# Nanobody design against a molybdopterin synthase sulfur carrier

A methionine, flexible and hydrophobic, sits between an asparagine and a glutamate in a loop of the bacterial molybdopterin synthase sulfur carrier subunit. This loop and the nearby strands made up most of the site considered here.

Target sequence: MITVHIKLFALGRELIGTGELDWNCPEGTTVETLLKQLKNEYPRFAELTSFLTAVNMEYVEPNTALKDGDEVAIIPPVSGG

Starting nanobody: EVQLQASGGGFVQPGGSLRLSCAASGSTDGLLGMGWFRQAPGKEREFVSAISLFGGGRSYYADSVKGRFTISRDNSKNTVYLQMNSLRAEDTATYYCAPAVGRYGEPQGDYWGQGTQVTVSS

In silico complex, binder last:
């Protein structure tokens, strides 16, 4: 099992109810799998249909494998005011 | 919209030290990280250092400053510091702080603020 740190912004933060979240998952979990796990635990998270993912402050592809202590950010598109 | 203001620059001899501060006006909850960038006259702005604002607070450095500069965050304030040691003439630049994503950072909007001047000279 690994633990990753998740940061959420804007709509993602509202849908999950917090801006930061520690997540335990199996070794070898990818970003894509993490996102599926989040949707399973927080069904409204599926309402967030567009976003970028960064791991350790680098934008990544969904098949990127996660490591213990990774910092994962889910960044929805910015709306103009 | 958060605004970031750099301060703490000055004049120092080679081998000297300075500590820069980057203060946020407003909440940083919308930021992934905060970073330092610098620009010397006639050169392009370049990345110096960044720190994430969540999780373990990982720090990132450009190769040219690694081992000499240390970025840190004040837990009680929306403030990030850059401790610059063993300063060299080539570190002379205006230093800016800005929101950072990845090692290259993308500031919100086109405005970088006024920055703070660091001059390393005999």
């Amino acid at each position: 099992m690994i633990t990753v740190h998740i940061k959420l912004f804007a709509l993602g933060r509202e849908l999950i109810g917090t801006g930061e979240l520690d997540w335990n998952c199996p070794e070898g979990t990818t970003v894509e799998t993490l996102l599926k796990q989040l949707k399973n635990e927080y069904p409204r998270f599926a309402e967030l249909t567009s976003f970028l993912t960064a791991v350790n402050m680098e934008y990544v592809e969904p098949n990127t494998a996660l490591k213990d202590g990774d910092e994962v950010a889910i960044i929805p598109p910015v709306s103009g005011g | 919209e958060v605004q970031l203001q750099a301060s703490g620059g000055g004049f120092v001899q080679p081998g000297g030290s300075l500590r820069l501060s980057c203060a946020a006006s407003g909440s940083t909850d919308g930021l992934l990280g905060m970073g330092w960038f610098r620009q010397a006259p006639g050169k392009e702005r370049e990345f110096v250092s960044a720190i994430s604002l969540f999780g373990g607070g990982r720090s990132y450095y450009a190769d040219s400053v690694k081992g000499r500069f240390t970025i840190s965050r004040d837990n009680s304030k929306n403030t990030v510091y850059l401790q610059m040691n063993s300063l060299r003439a080539e570190d002379t630049a205006t230093y800016y702080c800005a929101p950072a994503v990845g090692r290259y950072g993308e500031p919100q909007g086109d405005y970088w603020g006024q920055g703070t001047q660091v001059t390393v000279s005999s």

All structures and outcomes below were predicted by a model, and none came from an experiment. Residues are numbered sequentially along each chain, not by an antibody scheme. Each candidate was made by substitution in the nanobody that was the running best at the time, and was compared with it.

## The three CDRs across the site

The first candidate, L31F+G56P+G102D, changed one residue in each CDR. The starting nanobody had no reliable placement on the target, so the old residues had no contacts to assign. The candidate was expected to be a stronger binder and became the running best. Its P56 lay against target H5 and E71, D102 rested on target Y59, and F31 grazed target F9. Proline may have stiffened CDR2 in a useful shape, though the effects of the three substitutions could not be separated here.

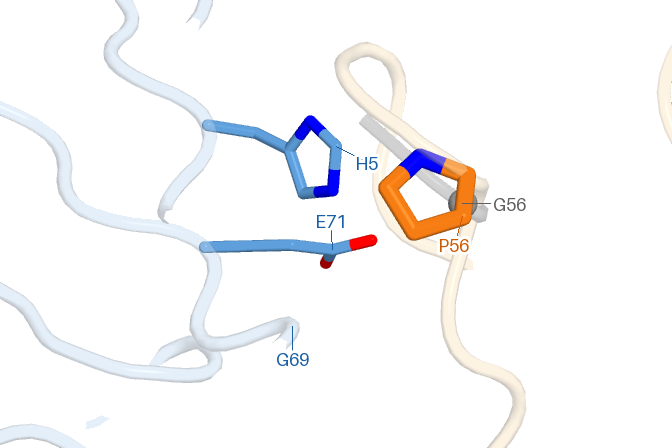
G56P beside target H5, G69 and E71, with the old side chain in gray, the new one in orange and target residues in blue. These views use one predicted model apiece and draw its polar contacts as dashes; the description keeps to bonds found in a majority of the models.

F54Y+P56L+R103V altered CDR2 and CDR3. Binder F54 had nestled among target H5, I6, K7, E20, E71, V72 and A73, P56 had met target H5 and E71, and R103 had formed a salt bridge with target E58. This candidate was far inferior by the score and could not be placed with confidence. An added hydroxyl, a looser backbone or the lost charge could each have been responsible.

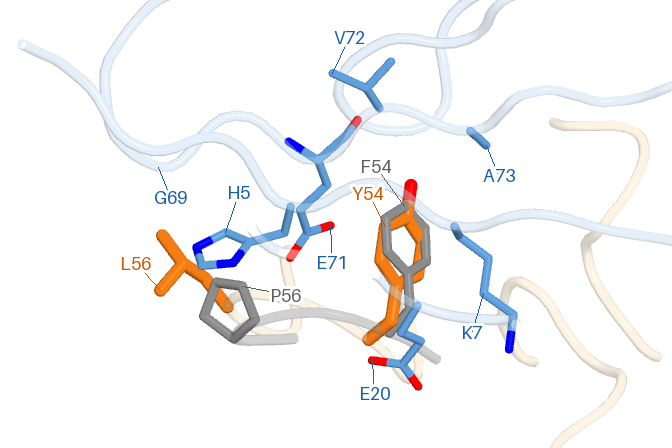
F54Y+P56L among target H5, K7, E20, E71 and A73.

R58K shortened a basic side chain in CDR2. The arginine had leaned on target N56 and E71, hydrogen bonding to N56, to the target's G69 backbone and, through its own backbone, to E71. Lysine was superior by the score and was carried forward. It kept the packing and the backbone bond but gave up the other hydrogen bonds, so the contacts did not explain the gain.

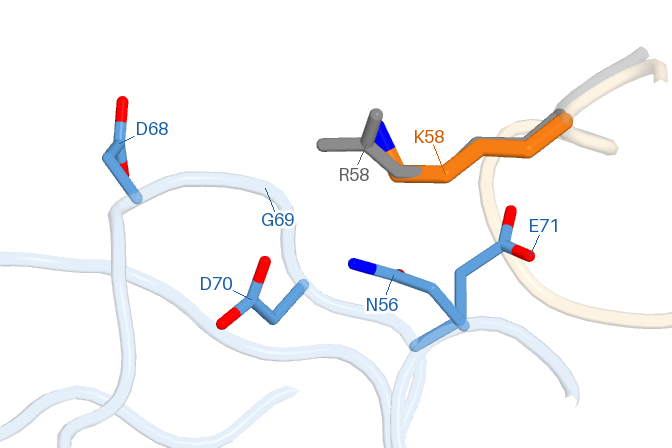
R58K near target N56, G69 and E71.

In CDR3, V101R replaced a valine that had only brushed target M57 and Y59. The result was expected to be a stronger binder, and R101 was retained. Arginine lay against target Y59, which suggested that its longer side chain reached an aromatic surface that valine could hardly use.

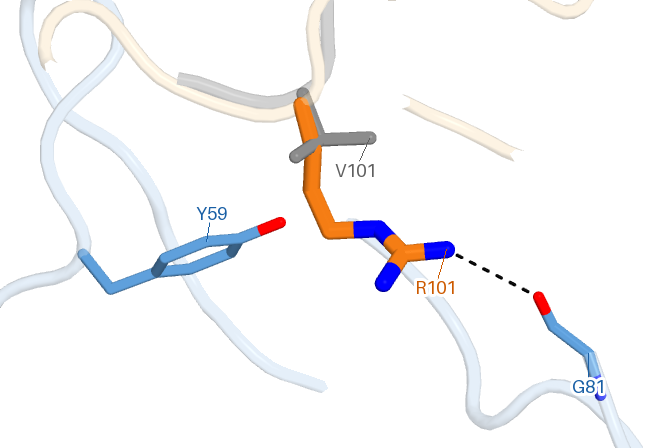
V101R with target Y59 and G81.

## CDR1 and CDR2 along the strands

F54W enlarged the ring that sat against target I6, K7, E20, E71, V72 and A73. A far weaker binder was expected. Tryptophan still touched all of these residues and added target H5, so lost contact was not the explanation. The larger indole may have fitted the strand surface only at some cost in strain.

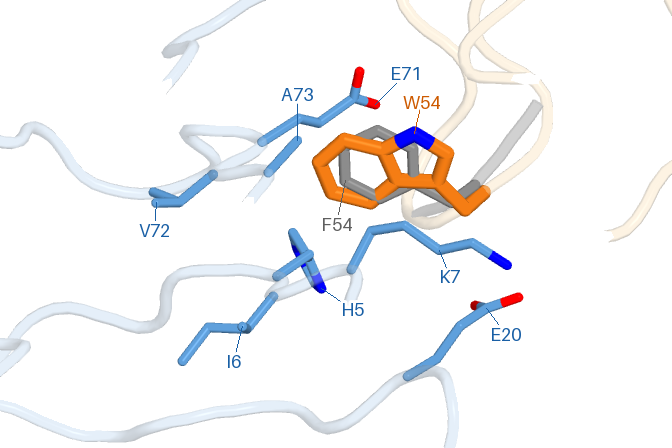
F54W among target H5, I6, K7, E20, E71, V72 and A73.

G33N put a polar side chain on a CDR1 glycine that was in marginal contact with target M57. By the score it was far inferior, and no dependable binding mode remained. There was probably little room for a side chain so near the methionine.

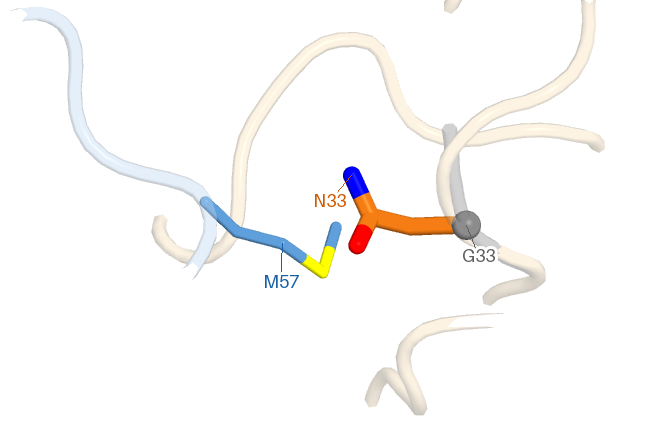
G33N laid onto the earlier design's pose, beside target M57.

F31I+P56S+K58R changed a light contact with target F9, the proline against target H5 and E71, and the lysine against target N56 and E71. This combination was expected to be a much weaker binder, and its position on the target was uncertain. Arginine had already been less favored at binder position 58, but losing the aromatic ring or the rigid proline might also have mattered.

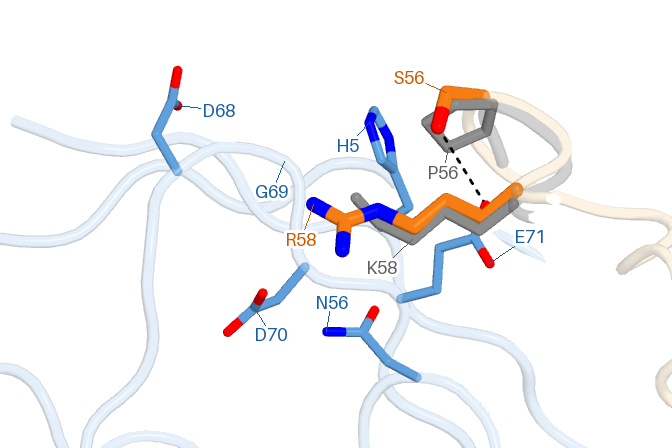
P56S+K58R near target H5, N56, G69 and E71.

F31L restored the starting leucine where phenylalanine had skimmed target F9. The reversion was inferior by the score. Leucine made only glancing contact with target K7 and F9, and binder F54 came away from target A73. This isolated a benefit of F31, which perhaps helped to position the neighboring loops more than it gripped the target.

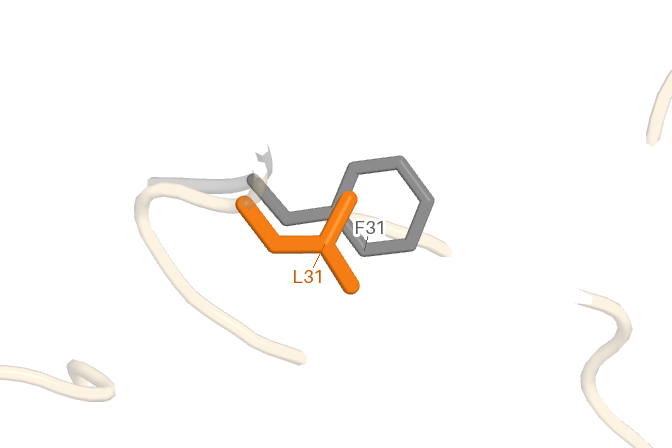
F31L, with no target residue close enough to be drawn.

I51T+F54E+P56Y fell entirely within CDR2, where I51 had been at the fringe of target M57, F54 had covered the strands, and P56 had adjoined target H5 and E71. The candidate was expected to be a far weaker binder and had no well-defined placement. Burying a carboxylate near target E20 and E71 was a plausible cause, although F54E was not tested alone.

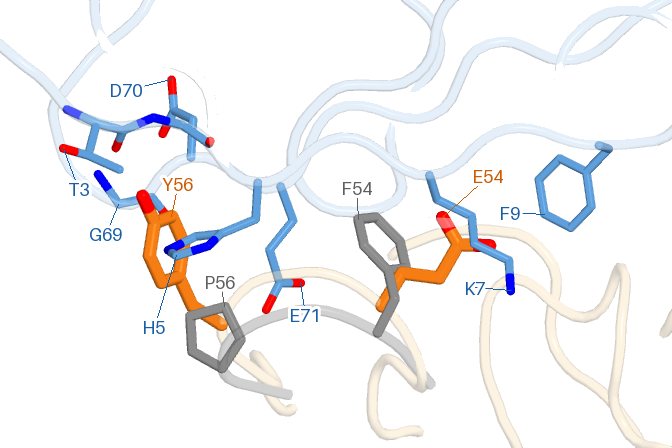
F54E+P56Y laid onto the earlier design's pose, near target H5, K7, F9 and E71.

G57R added a positive charge at a glycine whose backbone hydrogen bonded to target E71. It was inferior by the score. The backbone bond persisted and binder K58 gained a hydrogen bond to target N56, but the arginine formed no salt bridge with the nearby glutamates. The loop may have preferred the backbone angles available to glycine.

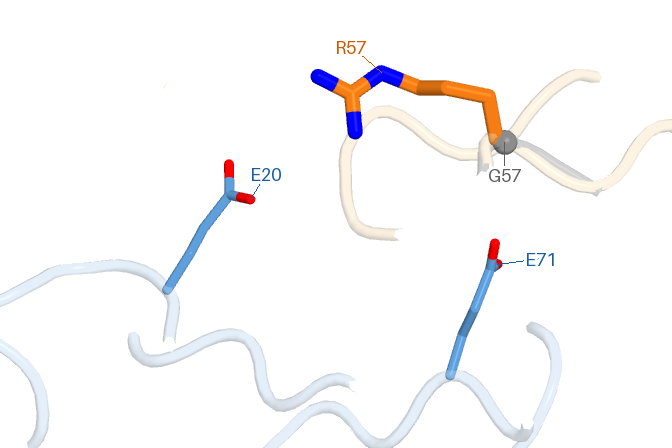
G57R with target E20 and E71.

## Around target M57 and E20

A100V enlarged a CDR3 alanine that had scarcely reached target M57. Expected to be a stronger binder, this candidate became the running best. Valine's contact with the methionine was also faint, but the backbone of binder G55 gained a hydrogen bond to target E20. The benefit was probably indirect, perhaps arising from firmer packing among the binder's loops.

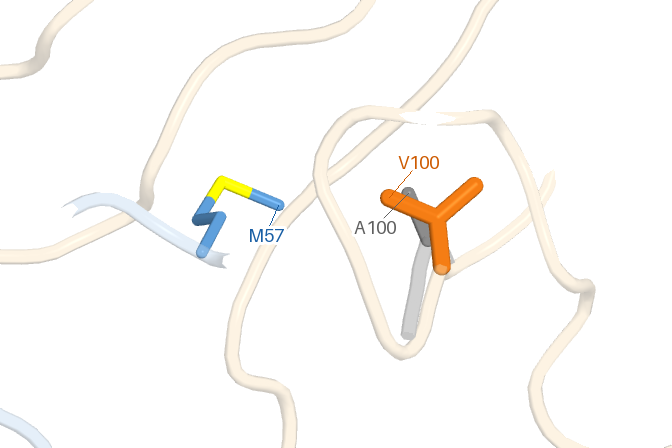
A100V beside target M57.

L32T put a shorter, more polar residue in place of the CDR1 leucine that had spanned target F9 and M57. It was far inferior by the score. Threonine touched target F9 and I75 but not M57. Elsewhere, binder D29 lost its backbone bond to target K7, S52 left target M57, and F54 left target E20. New contacts from binder A50 and K58 did not compensate, suggesting that leucine's hydrophobic reach kept the interface aligned.

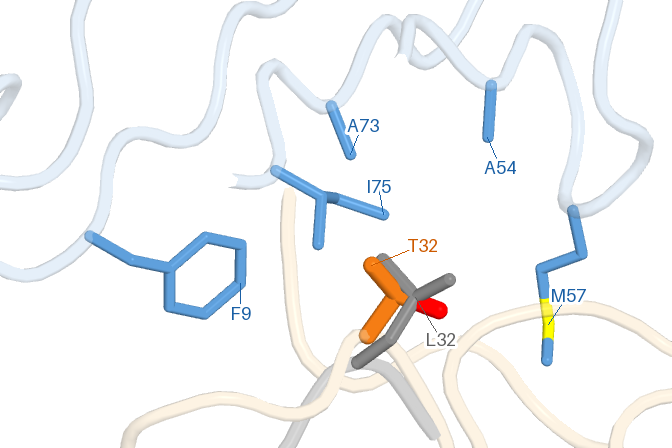
L32T among target F9, A54, M57, A73 and I75.

G55P replaced the glycine whose backbone had bonded to target E20. The prediction was for a much weaker binder. Proline pressed against that glutamate without the hydrogen bond, while binder F54 lost target I6 and V72, and D29 lost its backbone bond to target K7. With no amide hydrogen and a restricted backbone, proline probably distorted the turn next to F54.

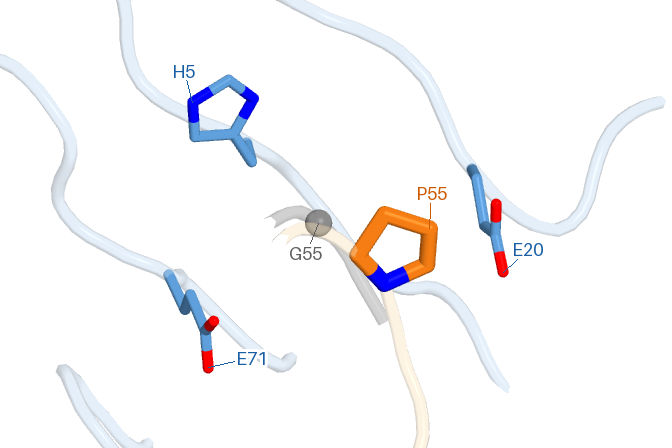
G55P near target H5, E20 and E71.

G33S introduced a small side chain at the glycine bordering target M57. This candidate was inferior by the score. Serine did pack against the methionine, but binder S52 no longer did. Binder F54 also traded target A73 for H5, and G55 lost its bond to target E20. As with asparagine, the result suggested crowding, though the penalty was milder with the smaller residue.

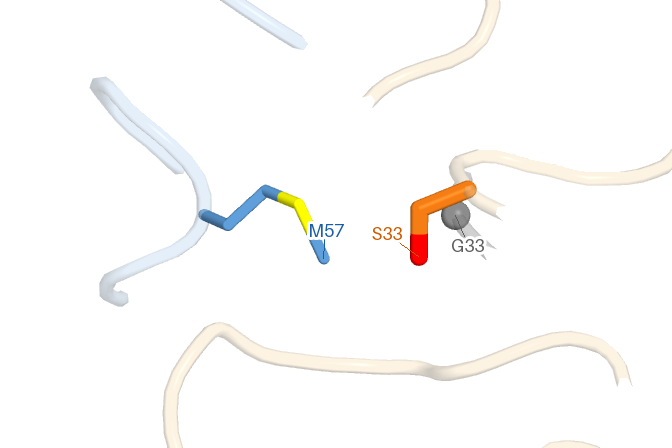
G33S beside target M57.

## The CDR2 turn and target E71

G55S revisited the glycine that was hydrogen bonded to target E20. A weaker binder was expected. Serine found no lasting target contact, and although binder L53 gained a backbone bond to target K7, D29 lost its own. Binder F54 also parted from target E20, and P56 from target H5. Taken with the proline result, this pointed to a turn shaped around glycine.

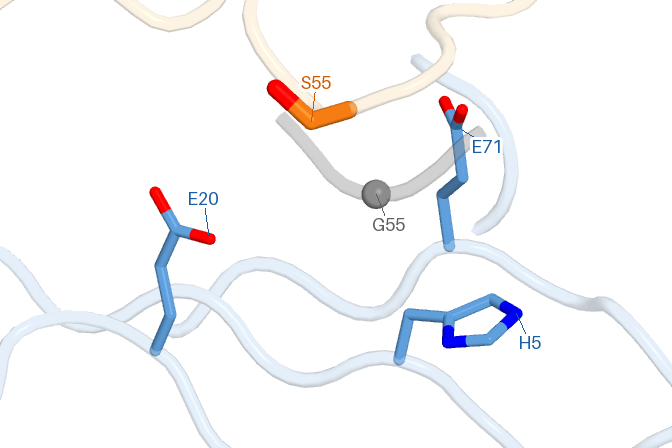
G55S near target H5, E20 and E71.

G57K placed lysine where the glycine backbone had engaged target E71. By the score, it was inferior to the running best. That backbone bond survived, but lysine added no contact, and the bond from binder G55 to target E20 disappeared. Like arginine, it seemed to disturb the turn without gaining anything from its charge.

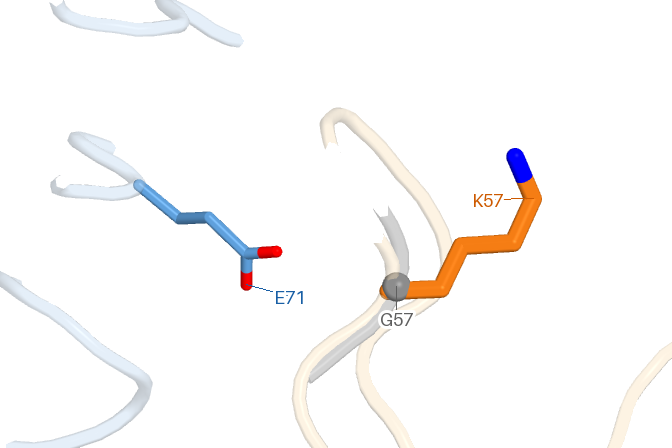
G57K with target E71.

P56F exchanged the proline lying on target H5 and E71 for an aromatic residue. It was expected to be a far weaker binder. Phenylalanine kept the histidine contact and made a backbone bond to target E71 but no longer packed against it, and binder F54 lost target I6. Proline's compact ring probably both fitted this spot and held the turn in shape.

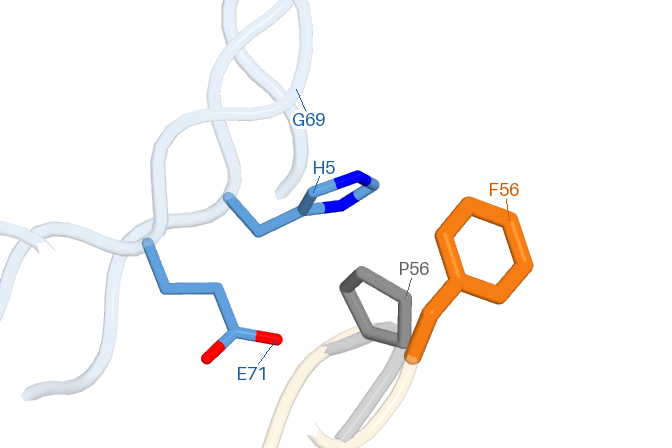
P56F beside target H5, G69 and E71.

## The edges of the methionine loop

R103Y changed a CDR3 arginine that, in the running best, rested on target M57 and shared a backbone-to-backbone hydrogen bond with it. The candidate was far inferior by the score. Tyrosine preserved the bond but not the packing. Binder V100 moved onto target M57 and L32 onto target A73, while F54 lost that alanine and G55 lost its bond to target E20. A flexible, positive side chain may have suited this acidic loop better than a rigid ring.

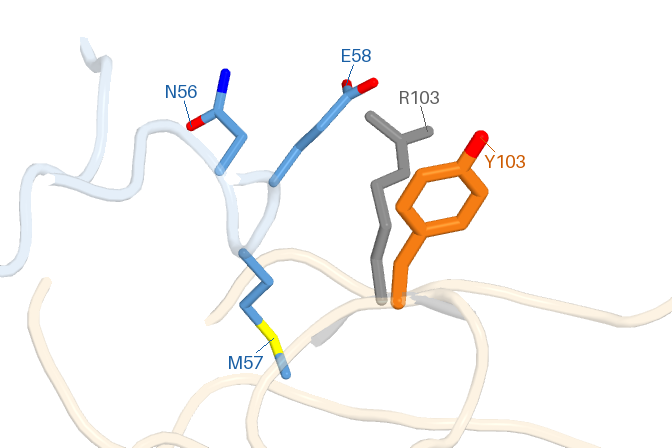
R103Y near target N56, M57 and E58.

I51M swapped one hydrophobic residue for another at a position that hardly met target M57. It was level by the score, and the running best kept I51. The new methionine was just as peripheral, while binder F54 gained target H5 and G55 lost its bond to target E20. That bond alone therefore seemed unlikely to decide an outcome.

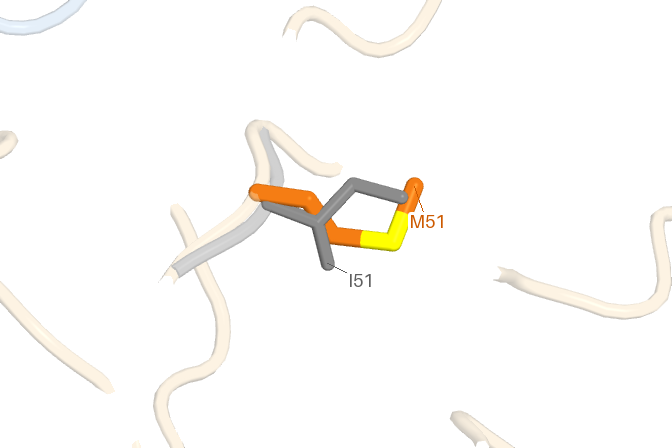
I51M, with no target residue near enough to be drawn.

## The whole interface

The best design overall was the candidate that introduced A100V, carrying L31F+G56P+R58K+A100V+V101R+G102D. It was expected to be a far stronger binder than the starting nanobody, and its interface was predicted with confidence.

Final sequence: EVQLQASGGGFVQPGGSLRLSCAASGSTDGFLGMGWFRQAPGKEREFVSAISLFGPGKSYYADSVKGRFTISRDNSKNTVYLQMNSLRAEDTATYYCAPVRDRYGEPQGDYWGQGTQVTVSS

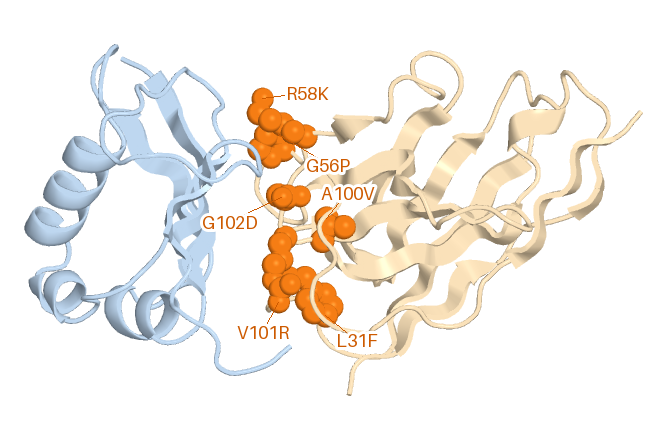
The whole final complex, with the target in pale blue, the binder in pale orange and the side chains that differ from the start as orange spheres.

On the target's strands, the predictions favored phenylalanine at binder position 54, lying across target I6, K7, E20, E71, V72 and A73, followed by a compact turn of G55, P56 and G57. Target E71 served as a polar anchor, taking hydrogen bonds from binder S52 and the backbones of G57 and K58. Lysine was preferred to arginine at position 58.

Around target M57, the favored arrangement was a hydrophobic L32 that also reached target F9, with further packing from binder S52, framework Y60 and the long side chain of R103. Binder F31 and V100 helped despite little direct contact. At the margins, binder D29 formed a salt bridge with target R13, Y104 hydrogen bonded to target E58, and R101 engaged target Y59, through a backbone hydrogen bond in the final model. The contribution of binder D102 was never isolated.

The predictions argued against enlarging binder F54 to tryptophan, shortening L32 to threonine, putting an aromatic ring at 56 or 103, and replacing the glycines at 33, 55 and 57, even with a positive residue at 57 beside the target's glutamates. They favored closely fitted hydrophobic side chains on loops whose backbones remained free to hydrogen bond with the target.